User: My target is a bacterial DUF1272 domain-containing protein: MLDLRPNCECCDKDLPNGAPDALICTYECTFCADCARTRLGGLCPNCGGDLVKRPTRPARMLEKHPASTKRVRKDHAPCRQVA

My starting design is a 73-residue minibinder: GSYEDARIVREDIRFMREYVREYREERPSKKEIRDLKAWAELKIKGLYEKYPLSEKNKRELEEIIREIDEMLA

Backbone model:
Amino acid sequence: MLDLRPNCECCDKDLPNGAPDALICTYECTFCADCARTRLGGLCPNCGGDLVKRPTRPARMLEKHPASTKRVRKDHAPCRQVA
Amino acid sequence: GSYEDARIVREDIRFMREYVREYREERPSKKEIRDLKAWAELKIKGLYEKYPLSEKNKRELEEIIREIDEMLA
């Protein structure tokens, strides 16, 4: 199932559909570009895979497939790094 | 186990094919189709990473990408 998550796991920044700075891995764990660049080295702390720009879901498809409302924030060691 | 993995893979592929067909029905712009392709490529990469894929599964995934590419034509 495609998962559009509402926030960065590192810093809790809101990342709504279409946010230009939302990045995801192949498991769709979600991070903002600032955290990915300054803390995560471009890698997902859950799976180690590359973080890439999250594709936007068209508004018409959101009606059939709404975004997730489940906020996830995890205390990943890399997320604690001072940039 | 391996039987559950095969079932999960087939369910994901069925979902992806249905999603692409629904997307086509919404008459997407070329930008929206490129977003769909980026999504599909990411999902396919994830399937290759997580599960052993049969030759049938691989052909089905290739068909999904071809269908999206035809929408860009």

How does it sit on the target?

Model: Two helices form the interface. On the binder's first, Phe15, Tyr19, Glu22 and Tyr23 cover a patch made of target Met1, Pro58, Met61 and His65, while Glu26 forms salt bridges with target Arg60 and Lys64. On its second, Trp39 rests against target Leu2 and Pro55, and Leu42 against target Ile24, Thr26 and Val52. These structures and all effects on binding are computed judgments of a modelled interface, not measurements.

User: Does the first step, p.Tyr23Trp with p.Asp35Tyr, give a tighter or a looser binder?

Model: Looser, by prediction. Binder residue 23 leaves target Pro58 for Arg60 and Lys64, keeping Met61. On the second helix, Asp35 only grazes the target, whereas Tyr35 covers target Pro55 through Pro58 and hydrogen bonds to Arg57. The binder shifts, perhaps to accommodate two larger side chains. The starting design remains the incumbent, the best so far, on which each step builds.

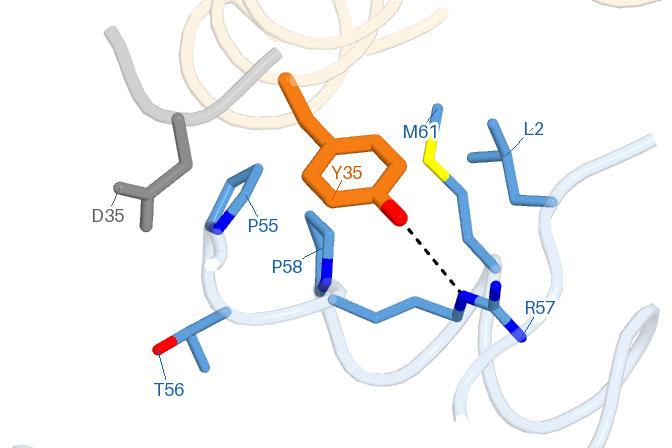
The p.Asp35Tyr swap, old side chain gray and new orange, with target Leu2, Pro55 through Pro58 and Met61 in blue. These views use one predicted model apiece and draw its polar contacts as dashes; the discussion ignores those that don't recur across predictions.

User: Keep or toss p.Trp39Tyr?

Model: Toss; predicted binding worsens. Tyrosine retains target Leu2 and Pro55, adds Ile24 and hydrogen bonds to Glu28, but binder Phe15 and Tyr19 lose target His65. Tryptophan's broader ring may suit this nonpolar patch better.

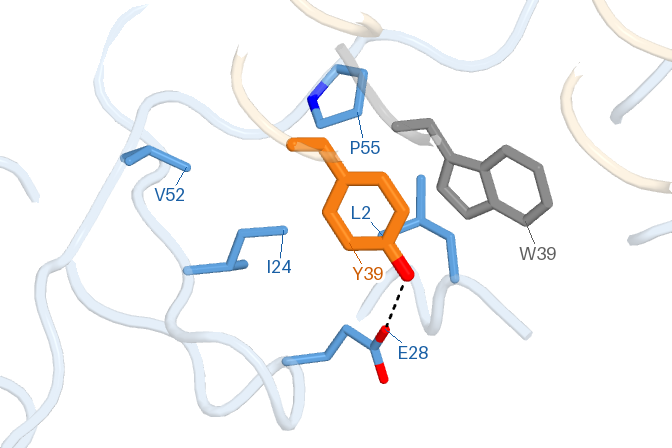
The p.Trp39Tyr swap beside target Leu2, Ile24, Glu28 and Pro55.

User: True or false: p.Tyr19Met with p.Leu42Val would outperform the incumbent.

Model: False; it is expected to underperform badly. Binder residue 19 trades target His65 for Met1, and residue 42 gives up target Ile24, Thr26 and Val52 for Leu2 and Pro55. Valine may be too short to fill leucine's place, though either swap could be responsible.

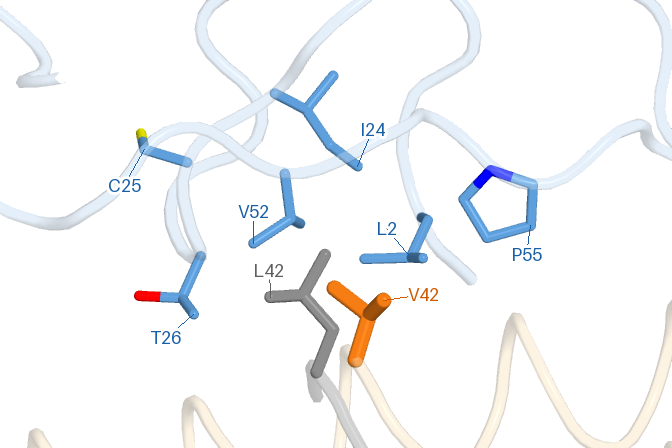
The p.Leu42Val swap among target Leu2, Ile24, Thr26, Val52 and Pro55.

User: In what direction, if any, would p.Phe15Glu with p.Tyr19Phe move binding?

Model: Downward, in the model. Binder Glu15 replaces ring packing against target Met1 and His65 with a hydrogen bond to the Met1 backbone. Binder Phe19 also leaves target His65, picking up Met1 and Leu2. Elsewhere, binder Glu32 loses its salt bridge to target Arg60, while binder Lys45 gains one to target Asp50. The two swaps' effects cannot be separated.

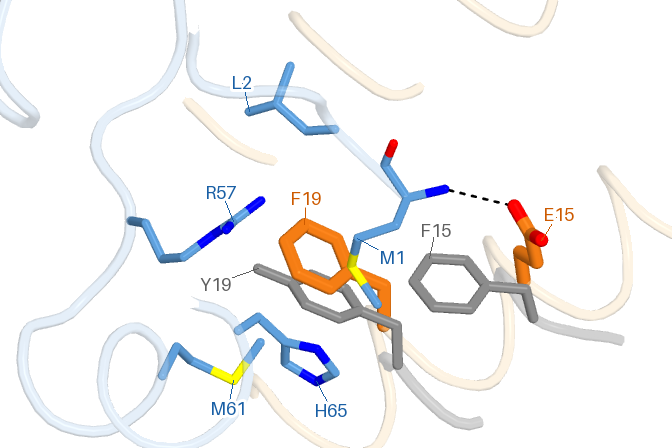
The p.Tyr19Phe and p.Phe15Glu swaps near target Met1, Leu2, Met61 and His65.

User: Would the design bind better or worse after p.Glu49Pro?

Model: Better, as predicted, and it becomes the incumbent. Binder Glu49, in the second helix, hydrogen bonds to target Thr26, while proline makes no lasting contact. The binder resettles, bringing its Phe15 against target Arg57 and Met61. Proline restricts the backbone, so the benefit may come indirectly from this repositioning.

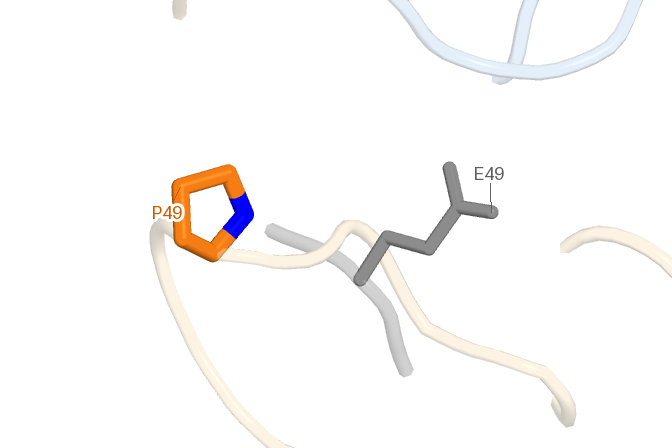
The p.Glu49Pro swap, with the old binder overlaid on the new pose.

User: Is a variant with p.Asp35Gln, p.Ala40Val and p.Lys43Glu tighter or looser?

Model: Far looser, the prediction says. Along the second helix, residue 35 loses target Lys53, and residue 40 has no stable contact either way. Binder Lys43 hydrogen bonds to target Thr26 in the incumbent; Glu43 instead bonds to the backbone of target Leu2 and lies near target Glu28. Repulsion between those acids may contribute, but the whole binder also moves.

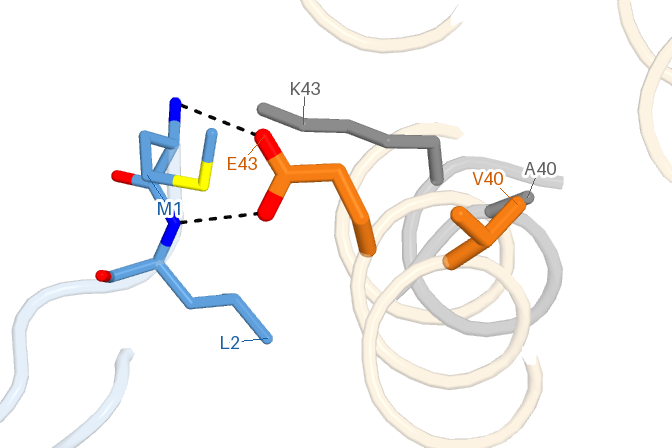
The p.Lys43Glu and p.Ala40Val swaps with target Met1 and Leu2, the old binder overlaid on the new pose.

User: What about p.Pro28Lys with p.Ile33Val: keep or toss?

Model: Keep; computed binding improves, so both join the incumbent. Neither binder position, 28 in a loop or 33 in the second helix, holds onto the target before or after. However, binder Glu26 gains packing against target Pro58 and a hydrogen bond to the Ala59 backbone. The swaps may let the turn between the helices settle differently.

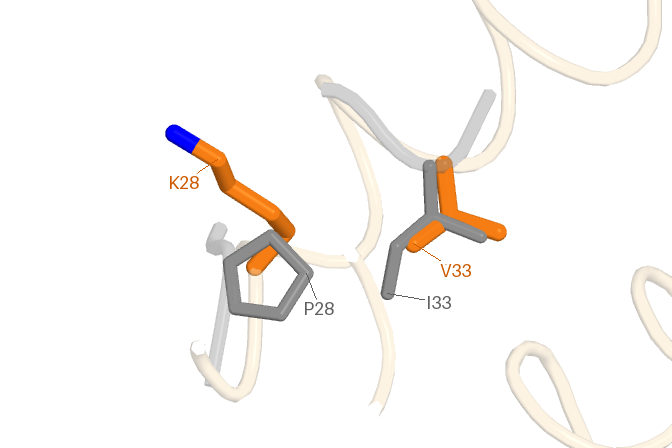
The p.Pro28Lys and p.Ile33Val swaps, with no target residue near enough to show.

User: True or false: combining p.Phe15Glu, p.Arg27Gly and p.Pro49Glu would beat the incumbent.

Model: True, by prediction, and all three carry forward, restoring the original Glu49. Binder residue 15 gives up target Arg57, Met61 and His65, but stays against Met1 and Leu2 and adds a hydrogen bond to the Leu2 backbone. Binder residues 27, in the loop, and 49 make no lasting contact in either form. Glu15 also appears in an earlier losing pair, so its value may depend on context, and no single swap earns the credit.

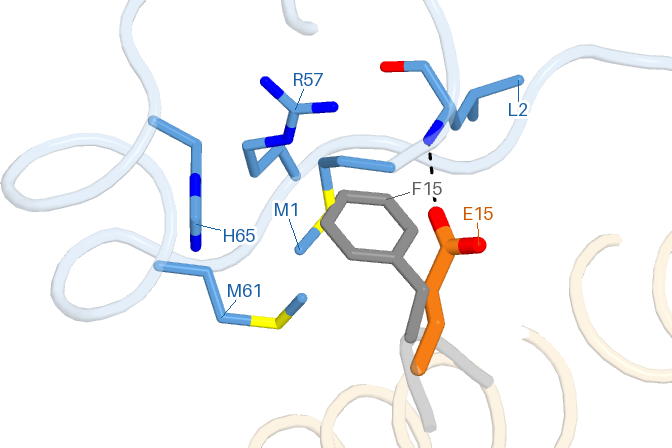
The p.Phe15Glu swap with target Met1, Leu2, Arg57, Met61 and His65.

User: Which way, if any, would p.Leu42Ala move binding?

Model: Sharply downward, as modelled. Binder Leu42 nestles against target Cys25, Thr26 and Val52, and with alanine the binder cannot be placed reliably. This lone swap suggests that leucine is a hydrophobic anchor that a methyl group cannot replace.

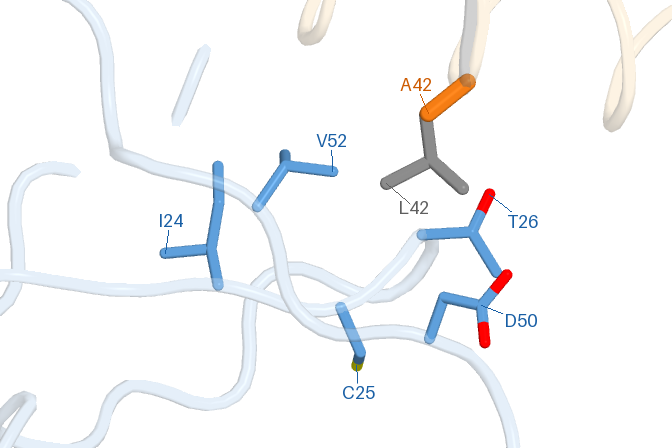
The p.Leu42Ala variant overlaid on the earlier pose, near target Cys25, Thr26 and Val52.

User: Is binding better or worse after p.Glu15Ile with p.Leu61Met?

Model: Neither; it is predicted to be similar, so the incumbent stays. Binder Ile15 keeps target Met1 but loses Leu2 and its backbone hydrogen bond, while binder Tyr19 picks up that leucine. The binder's own residue 61, in the third helix, has no stable target contact either way. The Glu15 hydrogen bond therefore looks dispensable.

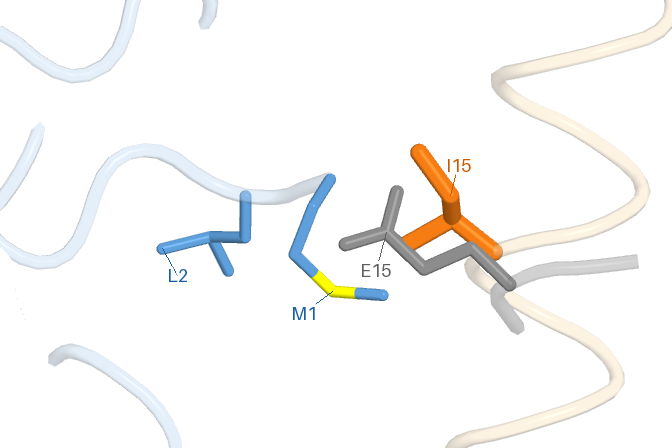
The p.Glu15Ile swap beside target Met1 and Leu2.

User: Does p.Glu26Gln make it tighter or looser?

Model: Looser, in the prediction. Binder Glu26 lies against target Pro58 and hydrogen bonds to the Ala59 backbone, whereas glutamine only brushes both. A target helix begins there, and a negative charge plausibly suits its exposed backbone amides. New salt bridges from binder Glu22 and Glu25 to target Arg60 apparently do not compensate.

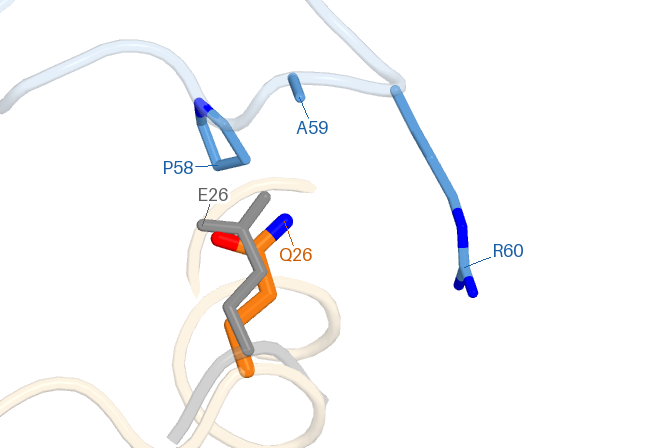
The p.Glu26Gln swap beside target Pro58, Ala59 and Arg60.

User: Is p.Tyr23Phe one to keep or toss?

Model: Toss; modelled binding worsens greatly. The ring still meets target Pro58, but without the hydroxyl it cannot hydrogen bond to the backbone of target Thr56. No other contact changes, which points to that bond as a key part of the interface.

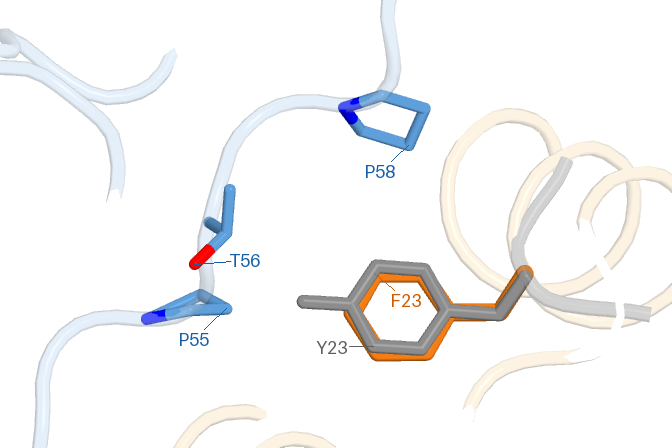
The p.Tyr23Phe swap beside target Pro55, Thr56 and Pro58.

User: True or false: p.Glu18Trp, p.Tyr19Phe and p.Lys50Tyr together would outperform the incumbent.

Model: False; predicted binding falls far short. Binder Tyr19 lies against target Pro55, Arg57, Pro58 and Met61 and hydrogen bonds to Arg57, while phenylalanine merely skims target Thr56 in a shifted pose. Binder residues 18 and 50 lose target Met61 and Tyr27, respectively. The missing hydroxyl may matter, but this step does not isolate it.

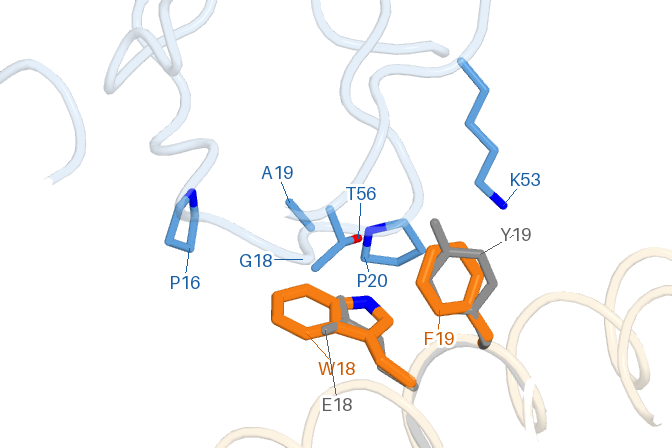
The p.Tyr19Phe and p.Glu18Trp swaps with target residues including Lys53 and Thr56, the old binder overlaid on the new pose.

User: In what direction would p.Tyr23Lys with p.Trp39Ile take binding, if any?

Model: Steeply downward, by computation, with no dependable placement for the binder. The swaps remove two aromatic rings, one from target Thr56 and Pro58, the other from target Leu2 and Pro55. Flexible lysine and smaller isoleucine probably cannot reproduce that fit, consistent with the single swaps at both positions.

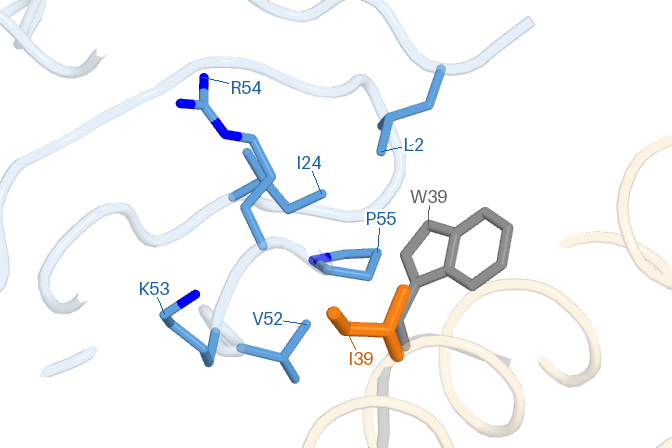
The p.Trp39Ile swap overlaid on the earlier pose, near target Leu2, Ile24, Val52 and Pro55.

User: Would it bind better or worse with p.Glu18Leu, p.Glu22Phe and p.Lys50Phe?

Model: Worse, apparently, in the model. All three keep their target partners: Met61 for binder residue 18; Pro58, Arg60 and Met61 for 22; and Tyr27 for 50. Binder Glu25 even gains a salt bridge to target Arg60, so the contacts do not explain the decline.

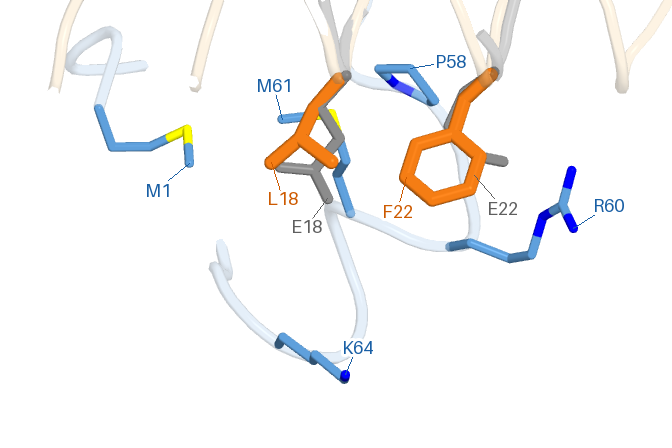
The p.Glu22Phe and p.Glu18Leu swaps near target Pro58, Arg60 and Met61.

User: Tighter or looser with p.Glu15Asp and p.Tyr23Glu?

Model: Much looser, as predicted, and the binder finds no reliable position. Aspartate shortens the side chain that reaches target Met1 and Leu2, and glutamate removes the ring and hydroxyl that meet target Pro58 and Thr56. Earlier steps make the loss of binder Tyr23 the likelier cause, though both may contribute.

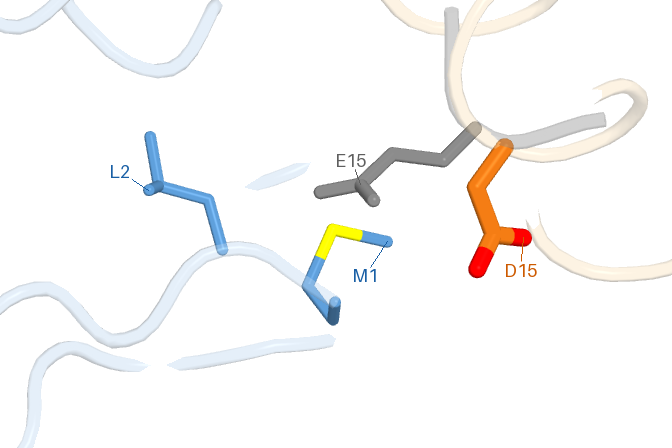
The p.Glu15Asp swap overlaid on the earlier pose, beside target Met1 and Leu2.

User: Keep or toss p.Glu22Asp, p.Glu26Thr and p.Lys43Pro?

Model: Toss; expected binding is far worse, with no trustworthy arrangement of the complex. Binder Glu22 and Glu26 together cover target Pro58 through Met61, which shorter side chains may not reach. Binder Lys43 hardly meets target Glu28, but proline could disrupt the second helix right beside the binder's Leu42.

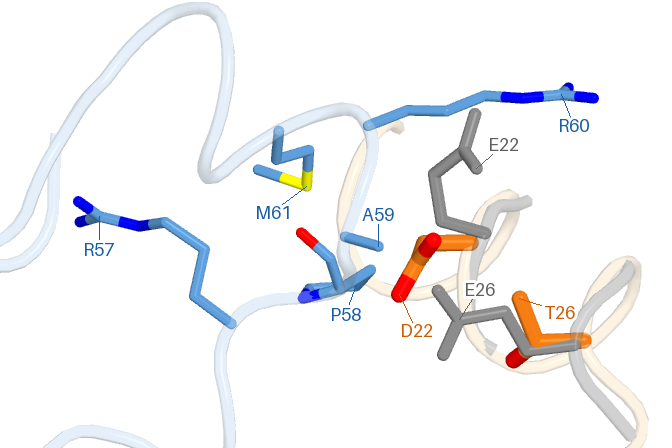
The p.Glu22Asp and p.Glu26Thr swaps overlaid on the earlier pose, near target Arg57 through Met61.

User: Which design comes out best?

Model: The incumbent from the eighth step, which differs from the start by p.Phe15Glu, p.Arg27Gly, p.Pro28Lys and p.Ile33Val. It has a confidently modelled interface and is predicted to bind far better than the starting design.

Its sequence is: GSYEDARIVREDIREMREYVREYREEGKSKKEVRDLKAWAELKIKGLYEKYPLSEKNKRELEEIIREIDEMLA

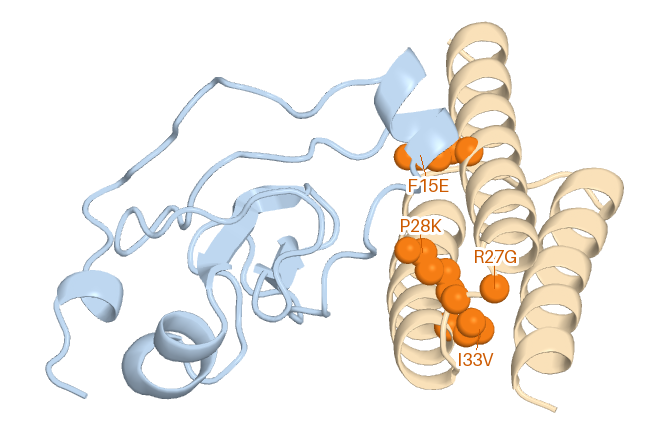
The final complex, target pale blue and binder pale orange, with side chains that differ from the start as orange spheres.

User: What does this target want from a binder?

Model: The predictions favor hydrogen bonds to the target's backbone alongside nonpolar packing. On the binder's first helix, that means Tyr23 with its hydroxyl reaching target Thr56, and a charged Glu26 at target Ala59. On the second, it means a large aromatic Trp39 against target Leu2 and Pro55, and a full-length aliphatic Leu42 against target Cys25, Thr26 and Val52. Single swaps support all four. Binder Tyr19, bonded to target Arg57, also looks worth keeping, though it is only ever changed alongside other residues.

Binder position 15 is more tolerant, and swaps away from the interface, around the loop between these helices, may help the fit. The predictions argue against shrinking the anchors, removing the Tyr23 hydroxyl or neutralizing Glu26. Less conclusively, they disfavor glutamate or proline at binder position 43, and making positions 18, 22 and 50 hydrophobic together.